Client: This site on ammonia monooxygenase mixes exposed backbone and charged side chains with hydrophobic patches. How does a minibinder cover the greasy parts while giving the polar groups partners to replace water?

The target is: MPKLHPTALGSLLFECPCGDLHVIYPAGCAAQHPARWQWNGSLEAPTFSPSLRVAYALPGGTEHVCHSFITDGRIQFCADSTHPLAGQTVDIPEWEG

The starting binder is: QYTLSNDDSPAAQEALRAALSNPDVQEFLRDYPDARIRYVELLGGKRRSIWFKADEAVIAYEEYDGELLRIRRFGNPVDSELDPYPLRIIAHV

A model of the two together, with the target as the first chain:
């Protein structure tokens, strides 16, 4: 079962174990977002380079950060992540509809 | 009638009700009436999300503390985001 779900523009969706739905943009995709990642081409065991950092402000001004390396379908959360899985490596779940 | 694929708790049903009342979600479901619907929590339940998944498109309804944080649509027609709290997504070189 795949862990990534491609969109029509070639962006890639996954269910992050942090609890958010994340998008990542492989080199050559048609999406408008400027950042690009090298991708091993696998939907089932993805590897991306470099790391993915997703951040946003919460109401009240606190910043939420999810920063990770994705290797062979596993996600390693960096210590600057603000969620409980910071510092841990876990499997990305299968993309289920 | 819409049901969650992975959770039937009162919190999940409350979030689903809110999502189904939203005009952008309603528009998505007119285009994709068979979308699969998932519920996810983070930050101890302060962040709640409902994801509506079709084969070629997804809409995510995202709450913080019971209030709408953002709506994100991916795929057809294009990726979009409606919120006062936009995400920053970067590649750390």
């Amino acid at each position: 079962m795949p862990k990534l779900h491609p969109t029509a523009l070639g962006s890639l969706l996954f269910e992050c174990p942090c609890g958010d739905l994340h998008v990542i943009y492989p080199a050559g995709c048609a999406a408008q977002h400027p950042a690009r990642w090298q991708w091993n081409g696998s939907l089932e065991a993805p590897t991306f380079s470099p790391s993915l950092r997703v951040a946003y402000a919460l109401p009240g001004g606190t910043e939420h950060v999810c920063h990770s390396f994705i290797t062979d379908g596993r996600i390693q959360f960096c210590a600057d992540s603000t969620h409980p899985l910071a510092g841990q490596t876990v499997d990305i779940p299968e993309w289920e509809g | 009638q819409y049901t969650l694929s992975n959770d039937d708790s009162p919190a999940a049903q409350e979030a689903l009700r809110a999502a189904l009342s939203n005009p952008d979600v309603q528009e998505f479901l007119r285009d994709y009436p068979d979308a699969r619907i998932r519920y996810v929590e983070l930050l101890g339940g302060k962040r709640r999300s409902i994801w509506f998944k079709a084969d070629e498109a997804v809409i995510a309804y995202e709450e913080y503390d019971g209030e709408l944080l953002r709506i994100r649509r991916f795929g057809n027609p294009v990726d979009s985001e409606l919120d006062p709290y936009p995400l920053r997504i970067i590649a750390h070189v």

Consultant: We can compare each variant with the baseline, the best design up to that point. Every structure and outcome here reflects a prediction model's view of the interface rather than a laboratory measurement. Mutations are always in the binder.

Client: What does L87F do?

Consultant: Predicted binding is about the same. Leucine and phenylalanine both rest against target V54 and Y56 from this loop position, so the larger ring appears to add little.

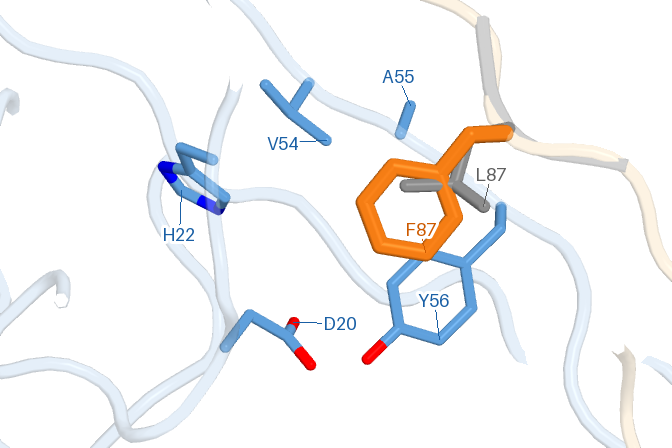
L87F near target V54 and Y56, with the old side chain gray, the new one orange and target residues blue. Only one of the repeated predictions is pictured each time, with dashes for its possible hydrogen bonds; the text counts only contacts that most of the models share.

Client: And Y64L+I90K?

Consultant: This variant is expected to be a weaker binder. In strand 3, leucine keeps tyrosine's contact with target P59 but loses L58. In strand 6, lysine keeps the backbone hydrogen bond to target R53, but loses isoleucine's packing and brings a positive charge toward that arginine. Either mutation could be responsible.

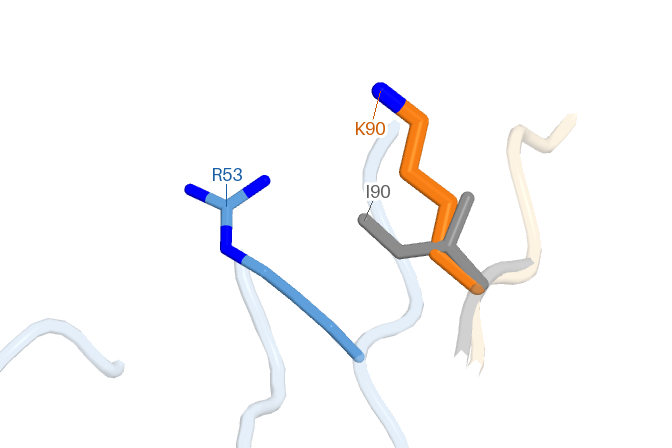
I90K beside target R53.

Client: What about V93I?

Consultant: The prediction is essentially unchanged. The binder's terminal residue only grazes target P50, with or without the extra carbon.

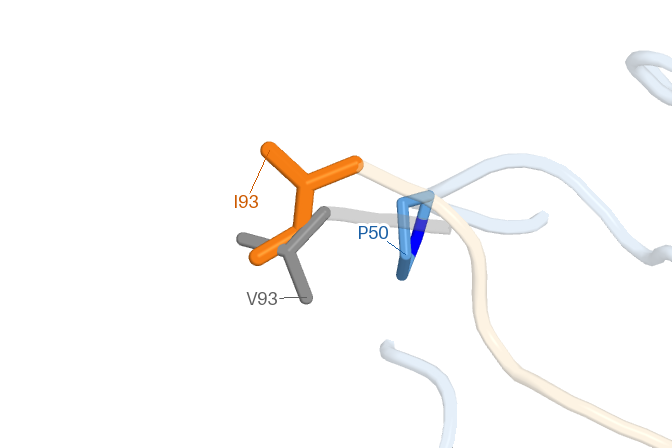
V93I beside target P50.

Client: Does the charge reversal R36E matter?

Consultant: By the model, it is about as likely to bind. This strand 1 position loses its contact with target G97, which seems dispensable.

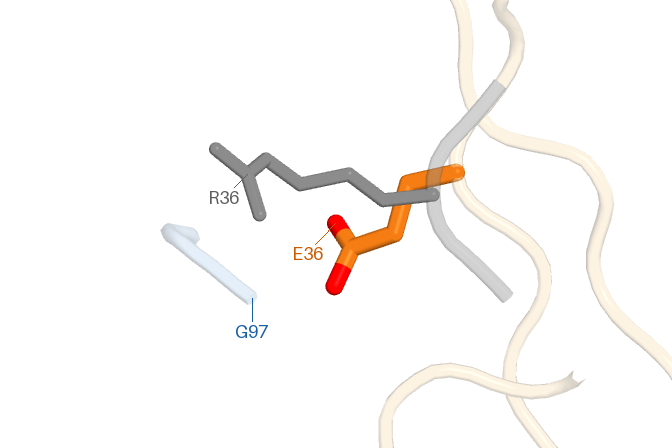
R36E with target G97.

Client: How does L42K+W51P fare?

Consultant: Predicted binding is far weaker, and the model cannot place the binder reliably. In the baseline, L42 touches target C18 and G19, while W51 in strand 2 covers target E15, D20 and L21. Proline removes that broad ring and a backbone NH used in strand pairing. That makes it a plausible culprit, though it is not tested alone.

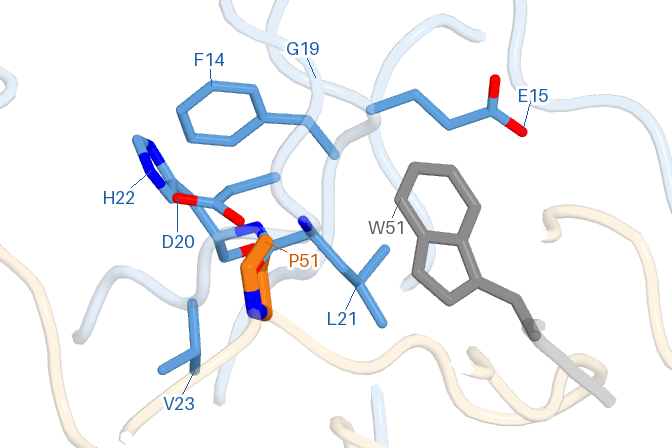
W51P laid onto the baseline's pose, near target E15, D20 and L21.

Client: What happens with S5V+K53R?

Consultant: Predicted binding holds level. Loop position 5 has no lasting target contact either way. In strand 2, arginine loses lysine's salt bridge to target E15, but stays against target W95 and hydrogen-bonds to its backbone instead of that of E96.

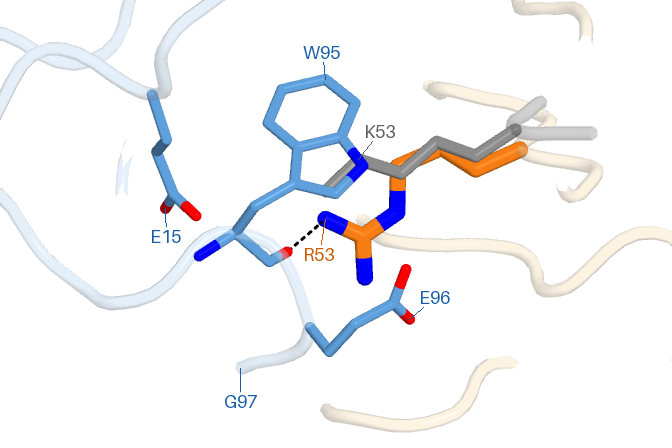
K53R among target E15, W95 and E96.

Client: And I89N+V93I?

Consultant: It is expected to bind about as well as the baseline. In strand 6, asparagine keeps the backbone hydrogen bond to target H33 and adds a bond to the backbone of target V23, perhaps only repaying the cost of taking an amide out of water. Binder I93 remains peripheral.

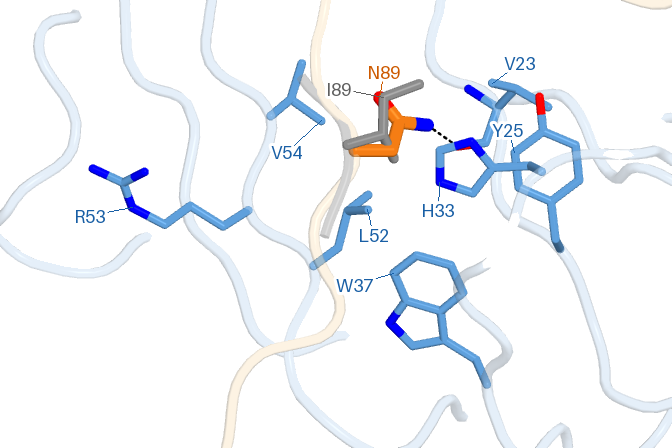
I89N near target V23, Y25 and H33.

Client: What does L42S give?

Consultant: Predicted binding is stronger, and this becomes the baseline. Leucine in strand 1 lies against target C18 and G19, whereas serine hydrogen-bonds to the C18 backbone. Exposed backbone there seems to prefer a polar partner. Neighboring binder L43 also gains contact with target H83.

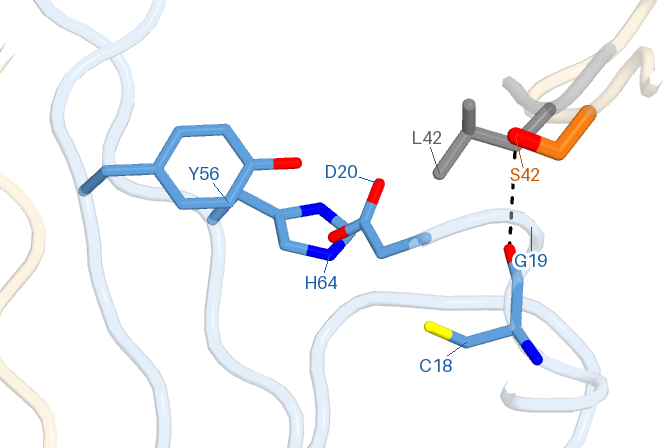
L42S near target C18, G19 and D20.

Client: How about V40S+I90E?

Consultant: This variant is more likely to bind, by the model, and both mutations carry forward. In strand 1, serine replaces valine's packing against target G19 with a hydrogen bond to its backbone. Glutamate keeps the strand pairing with target R53 and adds a salt bridge to it. Both look chemically well matched, but their contributions cannot be separated.

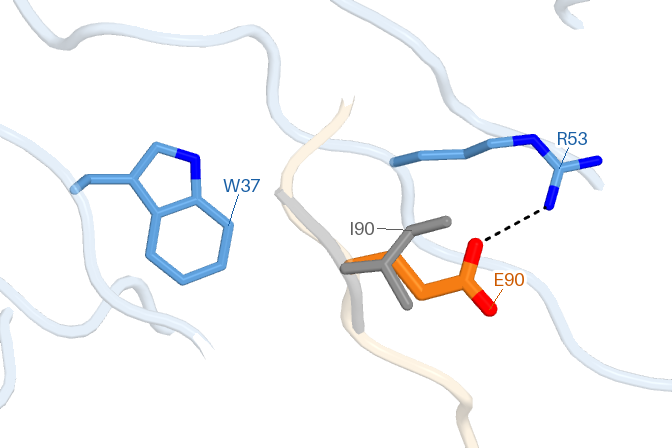
I90E with target W37 and R53.

Client: And K53F?

Consultant: A weaker binder is expected. Phenylalanine touches target W95 and G97, but cannot make lysine's salt bridge to E15 or its hydrogen bond to the W95 backbone. Since arginine is tolerated without that salt bridge, the useful feature may be positive charge or hydrogen bonding more generally.

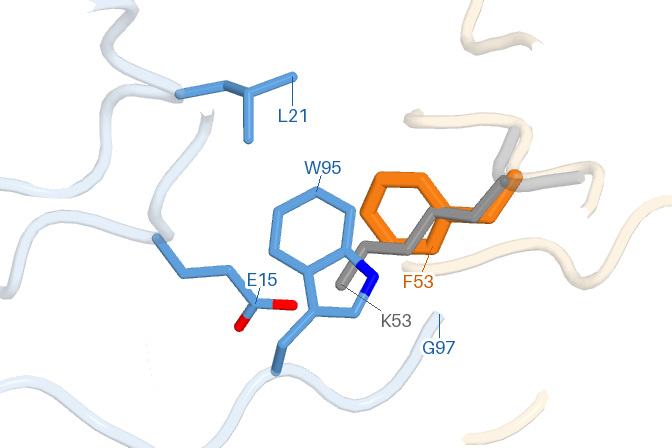
K53F among target E15, W95 and G97.

Client: What comes of D79V+I89W?

Consultant: By the model, it is less likely to bind. Valine in strand 5 loses aspartate's faint contacts with target L9, S11 and Y25. Tryptophan gives up isoleucine's packing against target Y25 while reaching V23, H33 and V54. Those added contacts do not explain the decline, and either mutation may contribute.

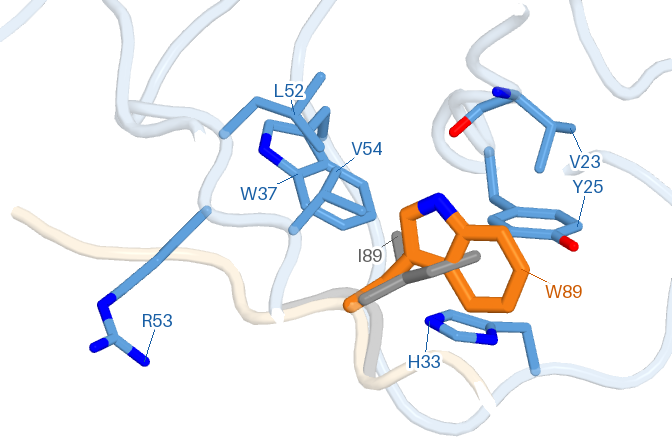
I89W among target V23, Y25, H33 and V54.

Client: What about R36Y+I89Y?

Consultant: Predicted binding is weaker. In this baseline, binder R36 forms a salt bridge with target E96, which tyrosine cannot keep. Binder Y89 trades target Y25 for V23 and V54, much as tryptophan does. A large ring may fit poorly there, but the lost charge pair is another candidate.

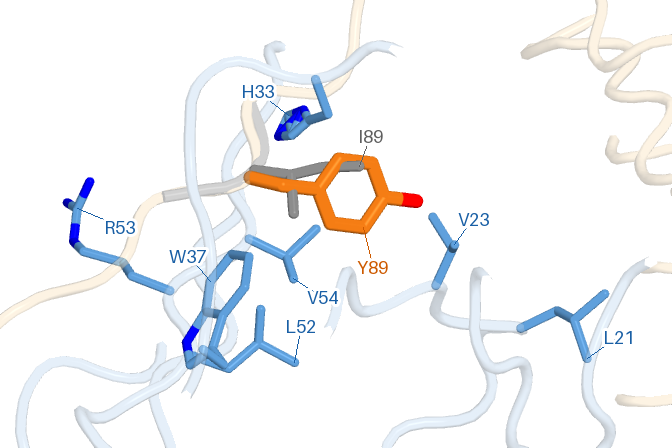
I89Y near target V23, H33 and V54.

Client: And S42K+Y85F?

Consultant: There is no real change in predicted binding. Lysine keeps the hydrogen bond to the target's C18 backbone, adding a salt bridge to D20 and a hydrogen bond to H64. Phenylalanine at loop position 85 loses tyrosine's contacts with target A57, L58 and P59. Gains and losses may cancel. Lysine's acceptability here also points toward proline as the problem in L42K+W51P.

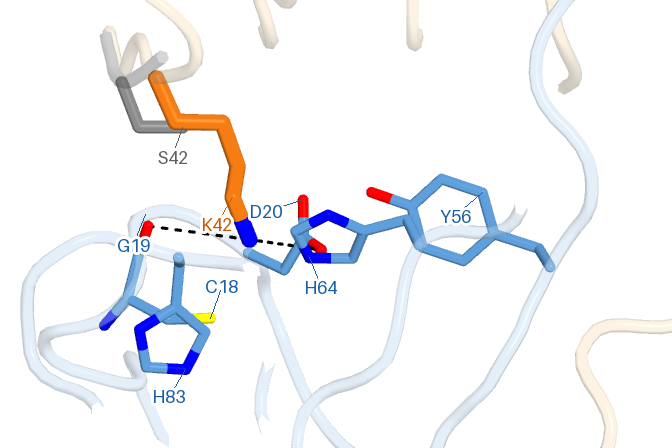
S42K near target C18, D20 and H64.

Client: What does A91P do?

Consultant: The variant is about equally likely to bind, by the model. Proline in strand 6 keeps alanine's contacts with target W37 and P50 and adds A35, while binder E90 loses its salt bridge. The flanking binder residues, 90 and 92, supply the backbone pairing, which may be why proline fits between them.

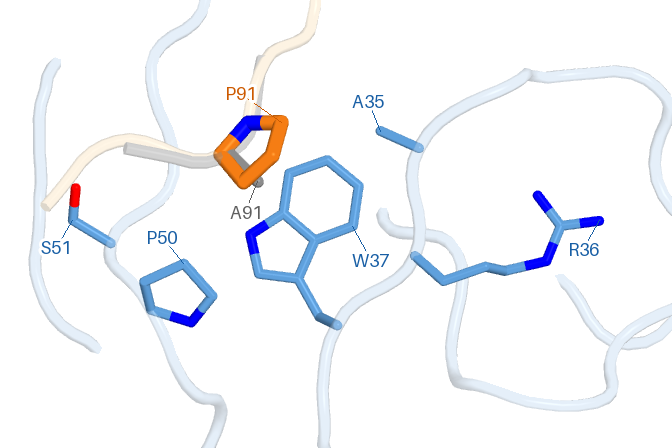
A91P against target A35, W37 and P50.

Client: How does E67V+N76P compare?

Consultant: It is expected to be a stronger binder, and both mutations join the baseline. Position 67 in strand 4 touches target P59 before and after, and valine may suit that nonpolar ring better. Position 76 makes no lasting target contact, though proline could stiffen its loop, and nearby binder F74 gains contact with target T7. Neither explanation is tested separately.

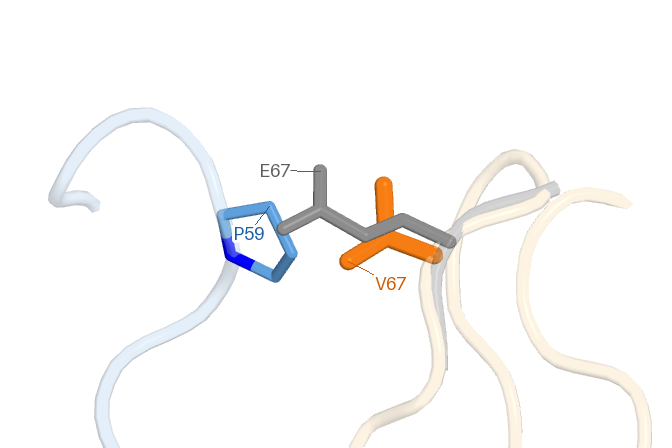
E67V beside target P59.

Client: And R47V+A91P?

Consultant: Predicted binding stays about where it is. Valine in strand 2 gives up arginine's salt bridge to target D20 and hydrogen bond to Y56. Binder S42 switches its hydrogen bond from target C18 to D20, possibly compensating, and proline again reaches target A35.

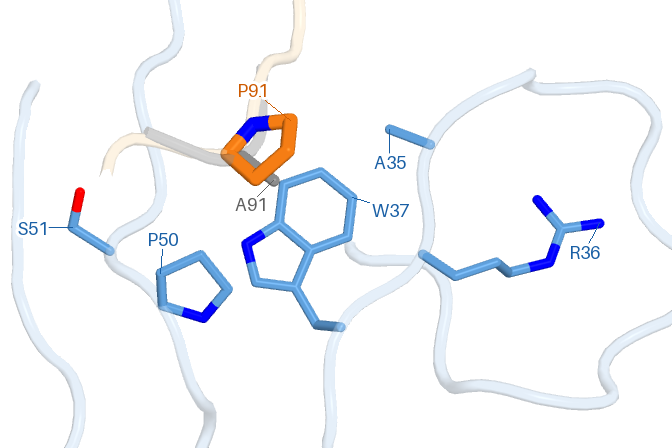
A91P near target A35, W37 and P50.

Client: What about R47I+H92R?

Consultant: Neither a stronger nor a weaker binder is expected. Isoleucine also drops the bonds to target D20 and Y56. Binder R92 keeps its backbone pairing with target S51 and gains contact with H67, but puts a positive charge near target R53.

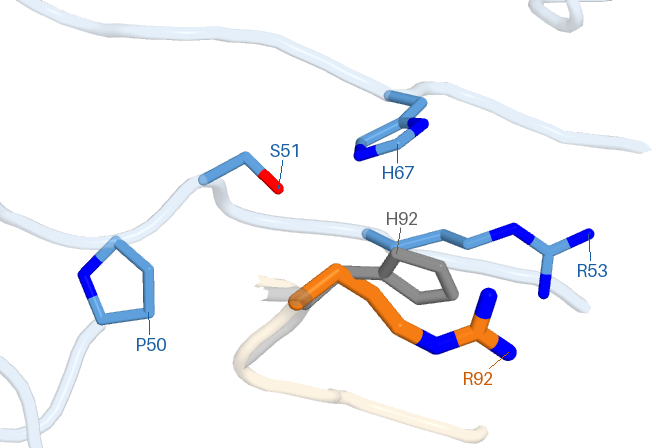
H92R among target S51, R53 and H67.

Client: What happens with I89Q?

Consultant: The model makes it less likely to bind. Glutamine hydrogen-bonds to the target's V23 backbone and touches W37, L52 and V54, but contact with target Y25 disappears, as does binder E90's salt bridge. A91P loses that bridge without penalty, so it is probably not the whole reason. Glutamine may push its amide farther into hydrophobic surroundings than the shorter asparagine, which is tolerated on an earlier baseline.

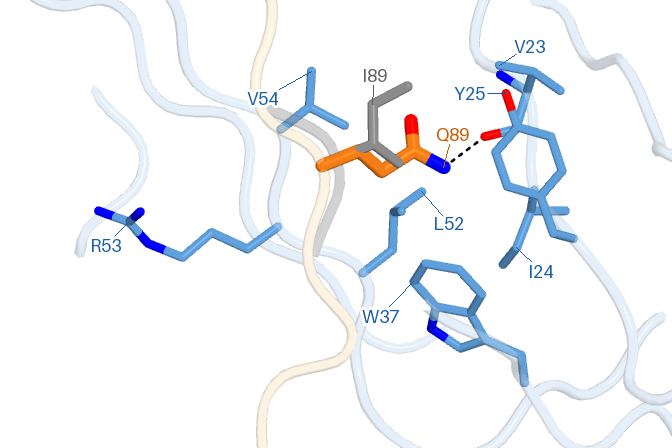
I89Q among target V23, Y25, W37, L52 and V54.

Client: Which design is best overall?

Consultant: The one carrying V40S+L42S+E67V+N76P+I90E. Its predicted binding is far stronger than the start's, and its interface is modelled with confidence.

Its sequence is: QYTLSNDDSPAAQEALRAALSNPDVQEFLRDYPDARIRYSESLGGKRRSIWFKADEAVIAYEEYDGVLLRIRRFGPPVDSELDPYPLRIEAHV

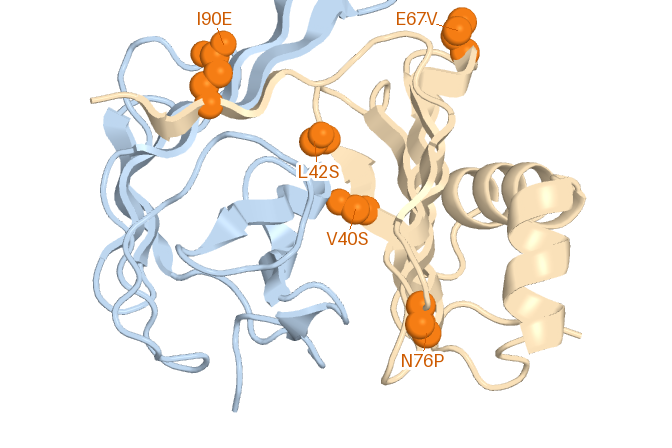
The final complex, with the target pale blue, the binder pale orange and side chains that differ from the start as orange spheres.

Client: So what does this target want from a binder?

Consultant: The predictions favor an interface built on strand pairing, with binder positions 88, 90 and 92 bonded to the backbones of target A55, R53 and S51. Hydrophobic contacts accompany it: binder W51 meets target L21, F74 meets target L13 and V23, and Y64, V67 and L69 gather around target P59. Several of these are never varied, so their importance is inferred from the structure.

For side chains, the clearest preference is a hydrogen-bond donor such as serine at binder position 42, facing the target's C18 backbone. Position 53 does best with lysine or arginine near target W95, and 89 is well served by isoleucine against target Y25. Serine at 40 with glutamate at 90 is favored as a pair, as is valine at 67 with proline at 76. Positions 47, 87, 91 and 93 tolerate the replacements tried.

The predictions disfavor phenylalanine at 53 and glutamine at 89. With less certainty, because they come alongside other mutations, they also argue against proline at 51, large rings at 89, leucine at 64 and lysine at 90. Extra contacts alone are a poor guide to predicted binding here, so check that each side chain suits the chemistry it faces.